Client: What surface of the target does this antibody Fv cover?

Consultant: It covers an exposed loop, the helix that follows it and a neighbouring hydrophobic patch on the SWIRM domain of SWI3A, a subunit of the Arabidopsis thaliana SWI/SNF complex. Every structure and binding effect here is computed, not measured.

Client: The target sequence is: YTIPAQSSWFLWDDIHEIERREFAEFFTESSITRTPKVYKEYRDFIINKFREDTCRRLTFTSVRKFLVGDVNLLQKVFLFLEKWGLINFSSSLKKNDH

The starting antibody is: VH: QVQLQESGPGLVKPSETLSLTCTVSGFTDSGDLDHWVRQAPGKGLEWLGVIEQDIRTFYNTPFTSRLTISVDTSKNQFSLKLSSVTAADTAVYYCARLRFFTFDHWGQGTLVTVSS VL: EIVLTQSPDFQSVTPKEKVTITCRASQSGSDDLHWYQQKPDQSPKLLIKHVSILESGIPSRFSGSGSGTDFTLTINSLEAEDAATYYCQQLDGATITFGQGTKLEIK

Predicted starting complex, target first:
Amino acid sequence: YTIPAQSSWFLWDDIHEIERREFAEFFTESSITRTPKVYKEYRDFIINKFREDTCRRLTFTSVRKFLVGDVNLLQKVFLFLEKWGLINFSSSLKKNDH
Amino acid sequence: QVQLQESGPGLVKPSETLSLTCTVSGFTDSGDLDHWVRQAPGKGLEWLGVIEQDIRTFYNTPFTSRLTISVDTSKNQFSLKLSSVTAADTAVYYCARLRFFTFDHWGQGTLVTVSS
Amino acid sequence: EIVLTQSPDFQSVTPKEKVTITCRASQSGSDDLHWYQQKPDQSPKLLIKHVSILESGIPSRFSGSGSGTDFTLTINSLEAEDAATYYCQQLDGATITFGQGTKLEIK
Repeated sequence: YTIPAQSSWFLWDDIHEIERREFAEFFTESSITRTPKVYKEYRDFIINKFREDTCRRLTFTSVRKFLVGDVNLLQKVFLFLEKWGLINFSSSLKKNDH
Repeated sequence: QVQLQESGPGLVKPSETLSLTCTVSGFTDSGDLDHWVRQAPGKGLEWLGVIEQDIRTFYNTPFTSRLTISVDTSKNQFSLKLSSVTAADTAVYYCARLRFFTFDHWGQGTLVTVSS
Repeated sequence: EIVLTQSPDFQSVTPKEKVTITCRASQSGSDDLHWYQQKPDQSPKLLIKHVSILESGIPSRFSGSGSGTDFTLTINSLEAEDAATYYCQQLDGATITFGQGTKLEIK
């Protein structure tokens, strides 16, 4: 599995400024349900779930079977990862359409 | 496999400070949360608090003035200190790991008795 | 600050019966309600997460439902090993709250 070049900033062991800027809810609020740890739990799970079968598009509905939390925030994380091609990158999916 | 083990004195005198340690072993992610939960004999579970990322603390409201949770990352140990204890603080004390908003790992628990 | 109130506090039950435990939140909430089982002299065990999702390895006789302020745990054919105390749990911004518990005993 190969991520897009525009996503080369991604690090498993860190949270990039791009992520911090997108998700102020997790980094600026004083809430036990909206912390950097919770964001990283969501992010890492969703990316790893996709990497179990990179030939299939991961759906938000399938992720919701496993992740607990605010649906709107979870969906925001899911869509961000998809936008950056950290999940559901089209070149990977095209290889298996045939 | 994550494992949690509580340790500390089983008897504490009233007005003194209860002090416990949770030792974490096995594989863990950076910034893991270890929560403290207690259970008075014959009573229910009561969440006490947590330290996140070694600096950010969240304490249950009744304990904000008496509770201190700290971490020693070099030893994978989390500490609980509860000051000015009374008989009402007699309980089994658990450390527990919260992941995805659920407590999926619990220590064995340690009974602390507050008695003269 | 949310208060979770369970009903009943205690119930003596017969094997094979259907058992229903309720948990009421003091404030209209989210779907972040979870259920734990605690057998005598044991640590609590996660049973159901996010209202209705069974934790891995939990028998299908357990189910959860509810929304808003009212939530239900159901055991659809009680087994002897289900004698335990059950707790609901929710997170609300700054705190984590447990219900007071419901103890089930076998008649």

How do we tell the residues apart?

Consultant: H: and L: mark the antibody's heavy and light chains, and target residues have no prefix. Numbering is sequential along each chain.

Client: Take H:leucine 98 to aspartate, in CDR-H3. The leucine only grazes Glu41.

Consultant: This mutant underperforms the starting design by a wide margin in silico, and no reliable binding pose emerges. A carboxylate near Glu41 may be repelled, or the loop may need the leucine for support. The start remains the incumbent, our best design so far.

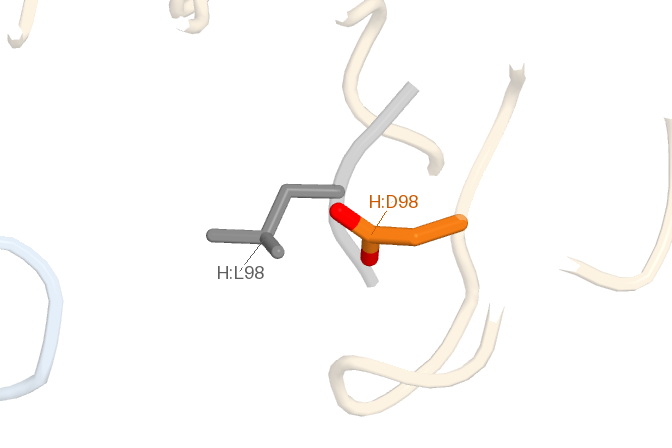
H:leucine 98 to aspartate, with the old side chain gray and the new one orange; target residues, blue in other close-ups, are too distant to appear. Throughout, dashed lines are the polar contacts of just the one model drawn; the description keeps to bonds found in a majority of the models.

Client: What about L:glycine 93 to glutamate, in CDR-L3? The glycine's backbone hydrogen-bonds to Ser31 and to the backbone of Ile32.

Consultant: It outperforms the start in silico and becomes the incumbent. L:Glu93 keeps the backbone bond to Ile32, hydrogen-bonds to Ser31 and adds a salt bridge with Arg34. The gain probably comes from giving this polar loop a side chain to engage while preserving the backbone pairing.

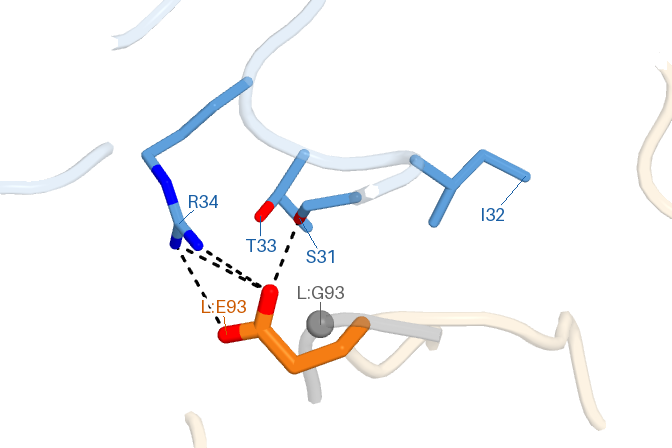
L:glycine 93 to glutamate, beside Ser31, Ile32, Thr33 and Arg34.

Client: Next door is L:alanine 94 to lysine. The alanine just brushes Ile32.

Consultant: The mutant outperforms the incumbent in silico, so L:Lys94 is carried forward with L:Glu93. The lysine only skims Ser30 and Ile32, and those contacts do not explain the gain.

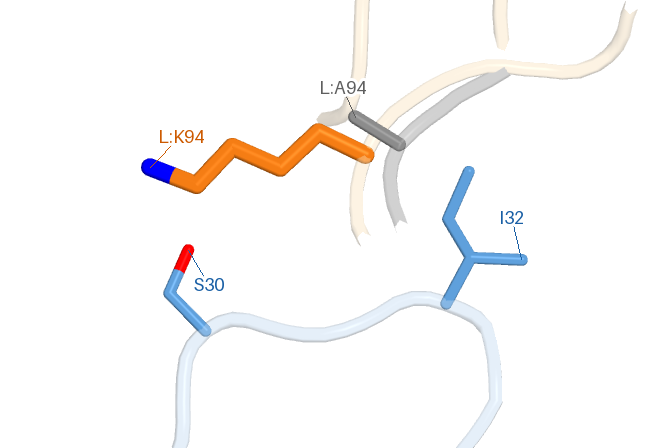
L:alanine 94 to lysine, near Ser30 and Ile32.

Client: And H:leucine 33 to tryptophan, in CDR-H1? In the incumbent, that leucine has no consistent target contact.

Consultant: The two are about level in silico, so leucine stays. Tryptophan lies against Ile32, Thr35, Lys37 and Val38, while H:Asp32 loses its packing against Lys37. Covering more surface need not improve predicted binding.

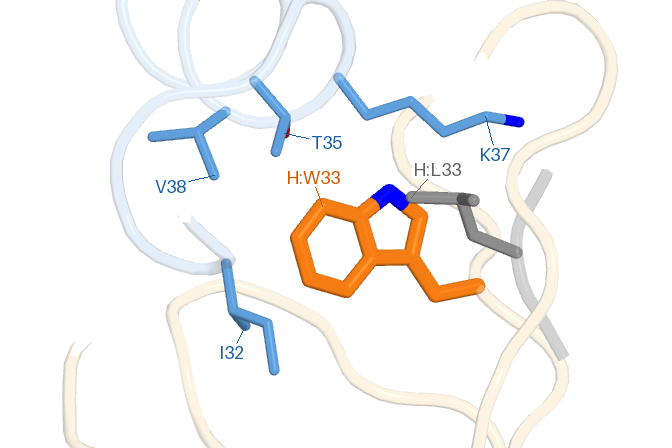
H:leucine 33 to tryptophan, with Ile32, Thr35, Lys37 and Val38.

Client: Suppose we change L:glutamate 93 to aspartate, shortening the residue that bonds to Ser31, Ile32 and Arg34.

Consultant: It roughly ties in silico, and glutamate is retained. Aspartate preserves those bonds and adds a hydrogen bond to Thr33. The loop appears to accommodate either length of acid.

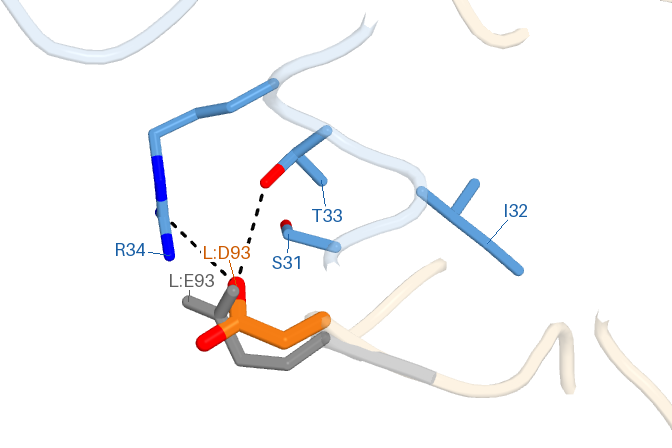
L:glutamate 93 to aspartate, alongside the loop from Ser31 to Arg34.

Client: How about H:glutamine 53 to phenylalanine with H:arginine 99 to serine? The glutamine rests on Pro36, and the arginine grazes Lys37 and Glu41.

Consultant: Together they underperform in silico. Phenylalanine still meets Pro36, serine only brushes Glu41, and L:Glu93 loses its hydrogen bond to Ser31. A new salt bridge between H:Asp54 and Arg20 is evidently not enough to compensate. Either substitution could be responsible.

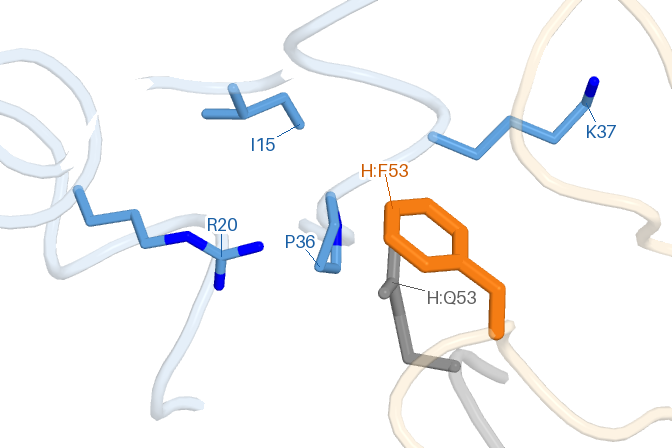
H:glutamine 53 to phenylalanine, with Ile15, Arg20, Pro36 and Lys37.

Client: What does H:glutamate 52 to glutamine do? This CDR-H2 residue sits against Thr35.

Consultant: In silico, it underperforms the incumbent. Glutamine keeps the Thr35 contact, but H:Trp47 comes off Ile32 and L:His50 off Val68. Because the shape hardly changes, I suspect the negative charge matters, perhaps by complementing nearby Lys37.

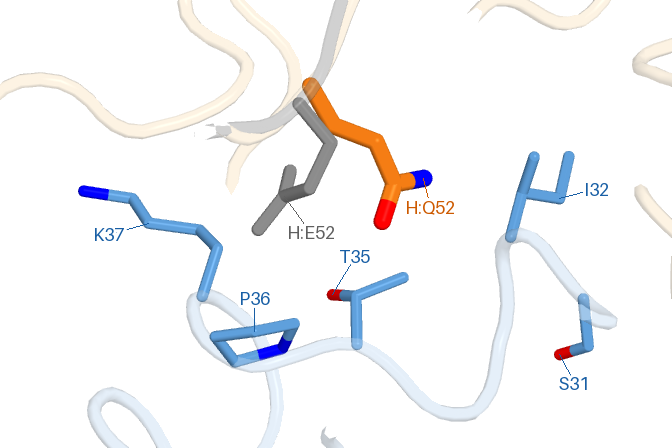
H:glutamate 52 to glutamine, near Thr35, Pro36 and Lys37.

Client: Consider H:serine 30 to valine, in CDR-H1. The serine makes no lasting contact with the target.

Consultant: That mutant underperforms in silico. Valine finds no stable partner either, so direct contacts give no explanation. The effect may be indirect, since H:Arg97 now lies near the similarly charged Lys37.

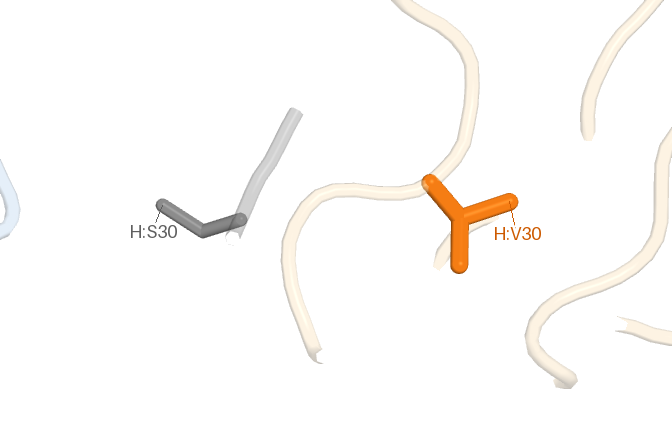
H:serine 30 to valine, with the earlier antibody overlaid on the new pose and no target residue near enough to draw.

Client: And its neighbour, H:aspartate 29 to glutamine? The aspartate only just reaches Lys40.

Consultant: Performance in silico is essentially unchanged, and aspartate stays. Glutamine hydrogen-bonds to Lys40, which may simply trade a loose charge attraction for a neutral bond of similar worth.

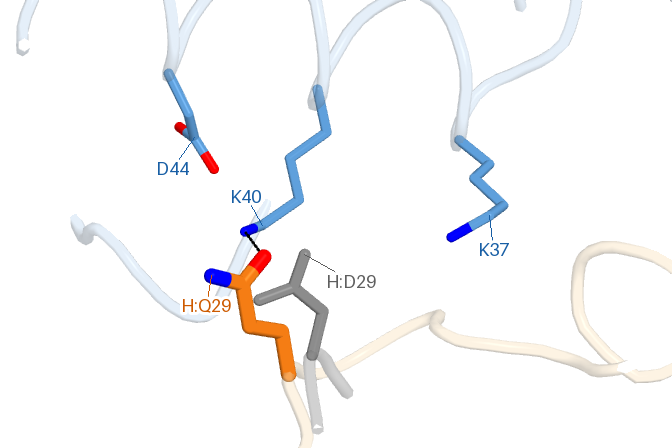
H:aspartate 29 to glutamine, with Lys37, Lys40 and Asp44.

Client: Now pair L:glutamate 93 to glutamine with L:lysine 94 to tyrosine. The glutamate bonds to Ser31, Ile32 and Arg34, while the lysine skims Ser30 and Ile32.

Consultant: The pair is on a par with the incumbent in silico and is not adopted. Glutamine loses the Arg34 salt bridge, but its backbone bonds to Ser31 and Ile32, and tyrosine settles against Ser30. Either the salt bridge is dispensable or the tyrosine makes up for it.

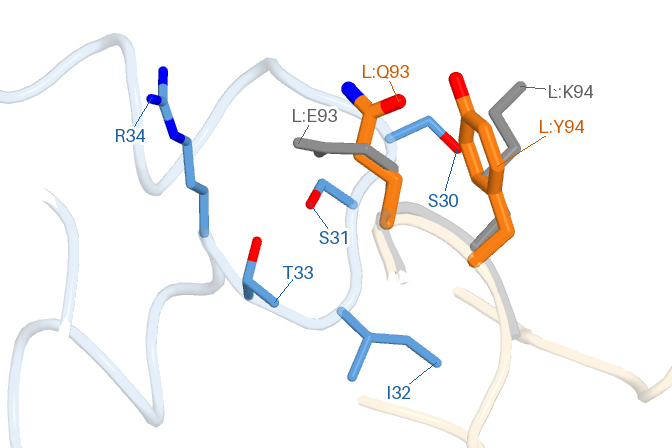
L:glutamate 93 to glutamine and L:lysine 94 to tyrosine, along the loop from Ser30 to Arg34.

Client: What of H:arginine 99 to threonine with L:lysine 94 to glutamine? Both old residues make only glancing contact, the arginine with Lys37 and Glu41, the lysine with Ser30 and Ile32.

Consultant: This mutant underperforms heavily in silico. Threonine grazes the same residues and glutamine gains a hydrogen bond to the Ser30 backbone, so the contacts do not account for such a drop. Both mutants lacking H:Arg99 fare poorly, hinting that it supports CDR-H3, but neither isolates it.

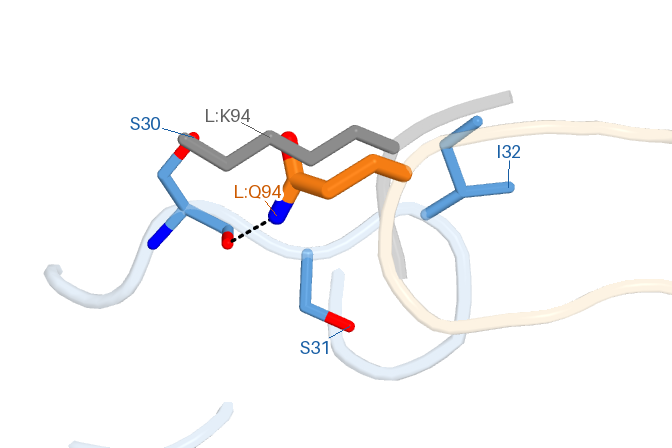
L:lysine 94 to glutamine, beside Ser30, Ser31 and Ile32.

Client: How does H:arginine 56 to lysine fare? In CDR-H2, the arginine hydrogen-bonds to the backbone of Glu29.

Consultant: It comes out about even in silico, so arginine remains. Lysine lies against Glu29 without that bond, which suggests that either long, positive side chain will serve.

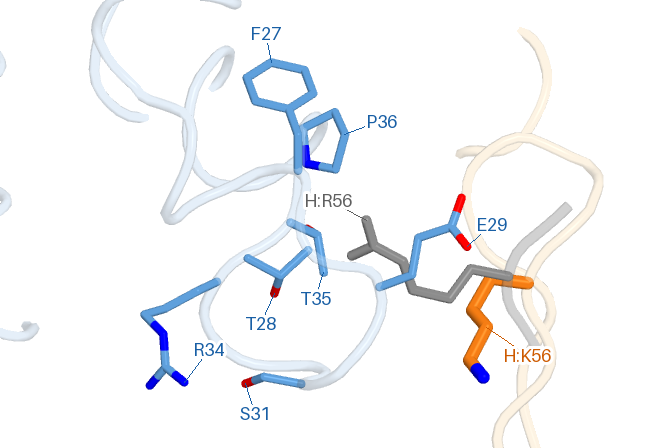
H:arginine 56 to lysine, with Glu29 and neighbours including Phe27, Thr28 and Arg34.

Client: Take H:glutamate 52 to asparagine with H:phenylalanine 100 to arginine. The glutamate touches Thr35. The phenylalanine, in CDR-H3, nestles against Glu41, Phe45 and Leu67, and its backbone hydrogen-bonds to Glu41.

Consultant: The mutant underperforms drastically in silico, with no dependable pose from which to read contacts. Placing a charge in the hydrophobic patch at Phe45 and Leu67 is plausibly costly, but losing the acid at H:52 may contribute too.

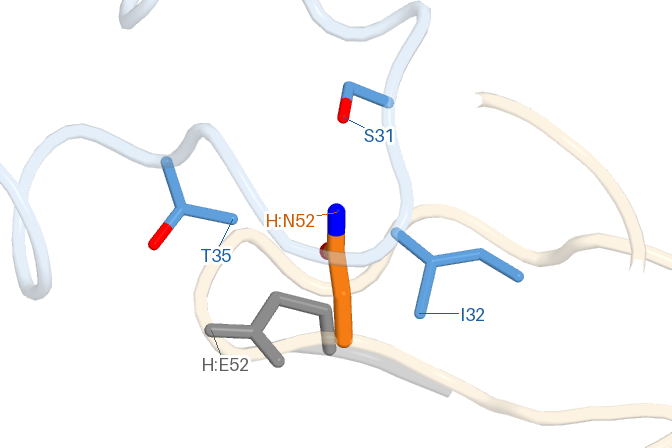
H:glutamate 52 to asparagine, with the earlier antibody overlaid on the new pose, near Ser31, Ile32 and Thr35.

Client: What if H:glutamate 52 to tryptophan accompanies H:arginine 56 to lysine? The old residues contact Thr35 and the Glu29 backbone, respectively.

Consultant: That combination underperforms in silico. Tryptophan spreads over Glu29, Thr35 and Pro36 and lysine meets Glu29, but H:Trp47 leaves Ile32 and L:Glu93 loses its Ser31 bond. The lysine alone makes little difference, so tryptophan is the likelier cause, through its bulk or the missing charge.

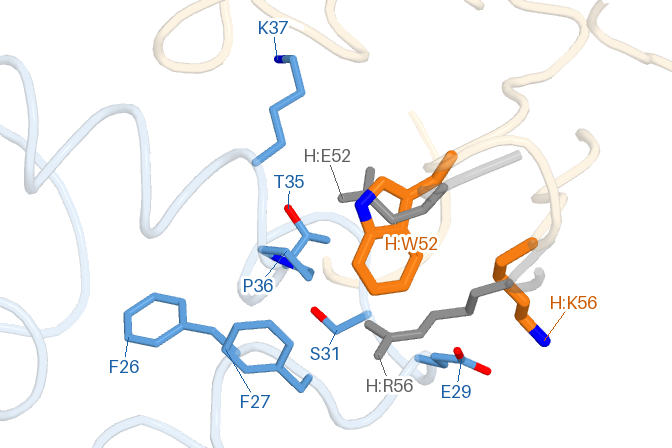
H:glutamate 52 to tryptophan and H:arginine 56 to lysine, with Glu29, Thr35, Pro36 and Lys37.

Client: And H:phenylalanine 58 to serine? That CDR-H2 ring lies across Ser30, Ser31 and Ile32.

Consultant: It underperforms slightly in silico. Serine scarcely reaches Ile32, and H:Trp47 loses its contact there. New hydrogen bonds from H:Arg56 and L:Lys94 to the target loop's backbone may cushion the loss of the ring.

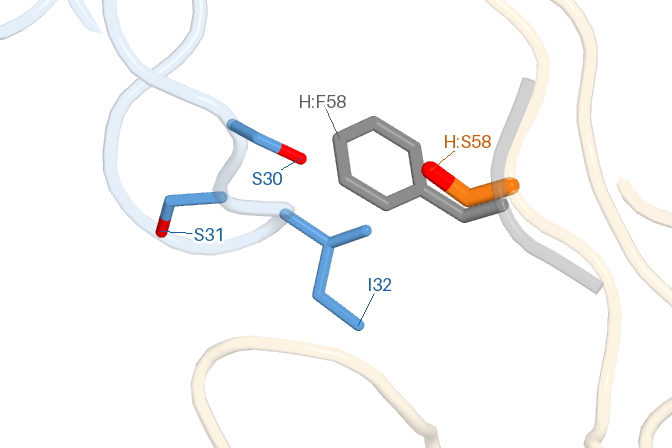
H:phenylalanine 58 to serine, beside Ser30, Ser31 and Ile32.

Client: What happens with H:glutamate 52 to histidine, again at the Thr35 contact?

Consultant: Histidine underperforms glutamate in silico. It still touches Thr35, while H:Trp47 again loses Ile32. Every replacement at H:52 removes the negative charge, which supports the inference that touching Thr35 is not enough and the acid itself is useful.

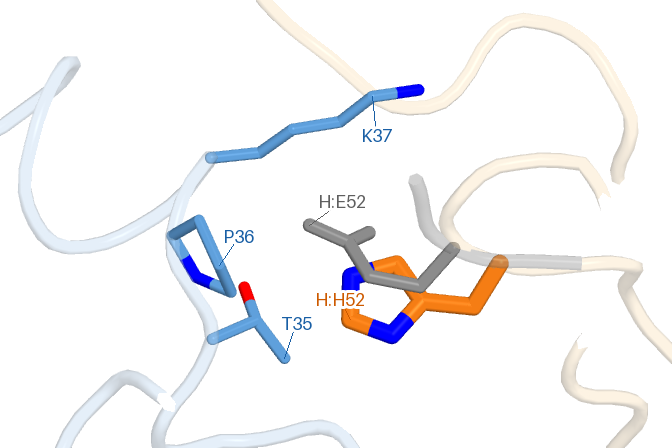
H:glutamate 52 to histidine, with Thr35, Pro36 and Lys37.

Client: How about H:phenylalanine 101 to leucine, in CDR-H3? The ring presses against Thr33 and Val38.

Consultant: The mutant underperforms in silico. Leucine holds on to Thr33 but loses Val38, and L:Glu93 gives up its Ser31 bond. Spanning this surface probably takes the reach and flat face of a ring as well as hydrophobicity.

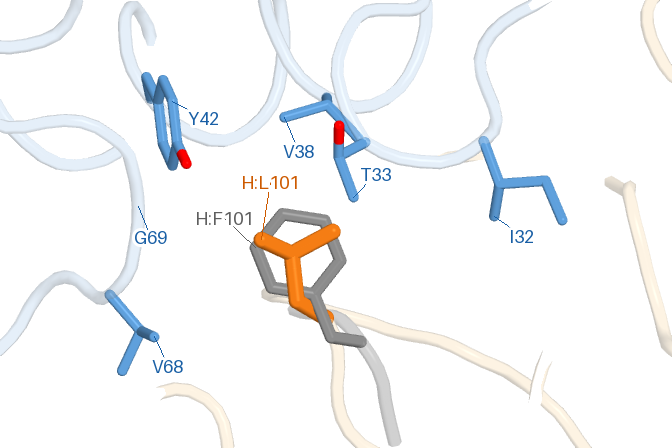
H:phenylalanine 101 to leucine, among Thr33, Val38, Tyr42 and Val68.

Client: Consider H:glycine 31 to tyrosine with L:aspartate 31 to tyrosine, in CDR-H1 and CDR-L1. Neither old residue consistently touches the target.

Consultant: This mutant outperforms the incumbent in silico and replaces it. H:Tyr31 lies against Asp14, Ile15, Pro36, Lys37 and Lys40, and hydrogen-bonds to Asp14, Arg20 and the Ile15 backbone. L:Tyr31 hydrogen-bonds to Thr33 and rests on Thr33 and Gly69. Tyrosine likely suits these mixed surfaces because its ring packs while its hydroxyl finds polar partners. The substitutions arrive together, so neither takes the credit alone.

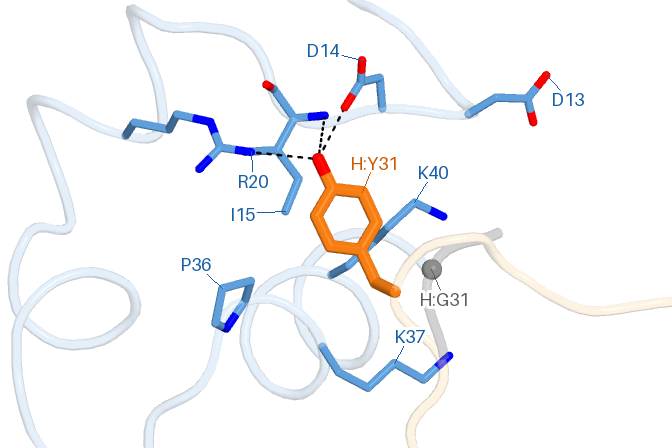
H:glycine 31 to tyrosine, with Asp14, Ile15, Arg20, Pro36, Lys37 and Lys40.

Client: Which design is best overall?

Consultant: The one carrying H:Tyr31, L:Tyr31, L:Glu93 and L:Lys94. It far outperforms the start in silico, and its interface is predicted with confidence. Its sequence is: VH: QVQLQESGPGLVKPSETLSLTCTVSGFTDSYDLDHWVRQAPGKGLEWLGVIEQDIRTFYNTPFTSRLTISVDTSKNQFSLKLSSVTAADTAVYYCARLRFFTFDHWGQGTLVTVSS VL: EIVLTQSPDFQSVTPKEKVTITCRASQSGSYDLHWYQQKPDQSPKLLIKHVSILESGIPSRFSGSGSGTDFTLTINSLEAEDAATYYCQQLDEKTITFGQGTKLEIK

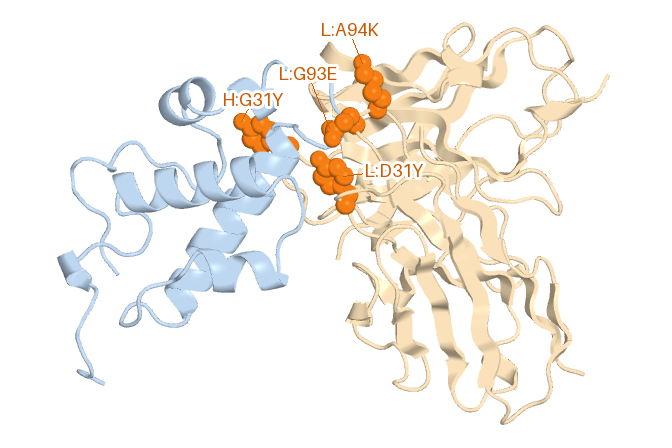
The whole final complex, with the target pale blue, the antibody pale orange and side chains that differ from the start as orange spheres.

Client: So what does this target want from a binder?

Consultant: The predictions favor an aromatic core, with H:Phe100 against Glu41, Phe45 and Leu67, and H:Phe101 against Thr33, Val38, Tyr42 and Val68. H:Phe58 makes a smaller contribution over the exposed loop. There they also favor a polar residue at L:93 that preserves the backbone bond to Ile32, with either acid able to reach Arg34, and lysine over alanine at L:94.

Around that core, they favor glutamate at H:52, an acid at H:32 facing Lys37, and the pair of tyrosines at H:31 and L:31. There is some latitude at H:29, H:33 and H:56. They argue against aspartate at H:98, valine at H:30, leucine at H:101 and losing the acid at H:52. Replacing H:Arg99 or putting a charge at H:100 also looks risky, though that evidence comes only from paired substitutions.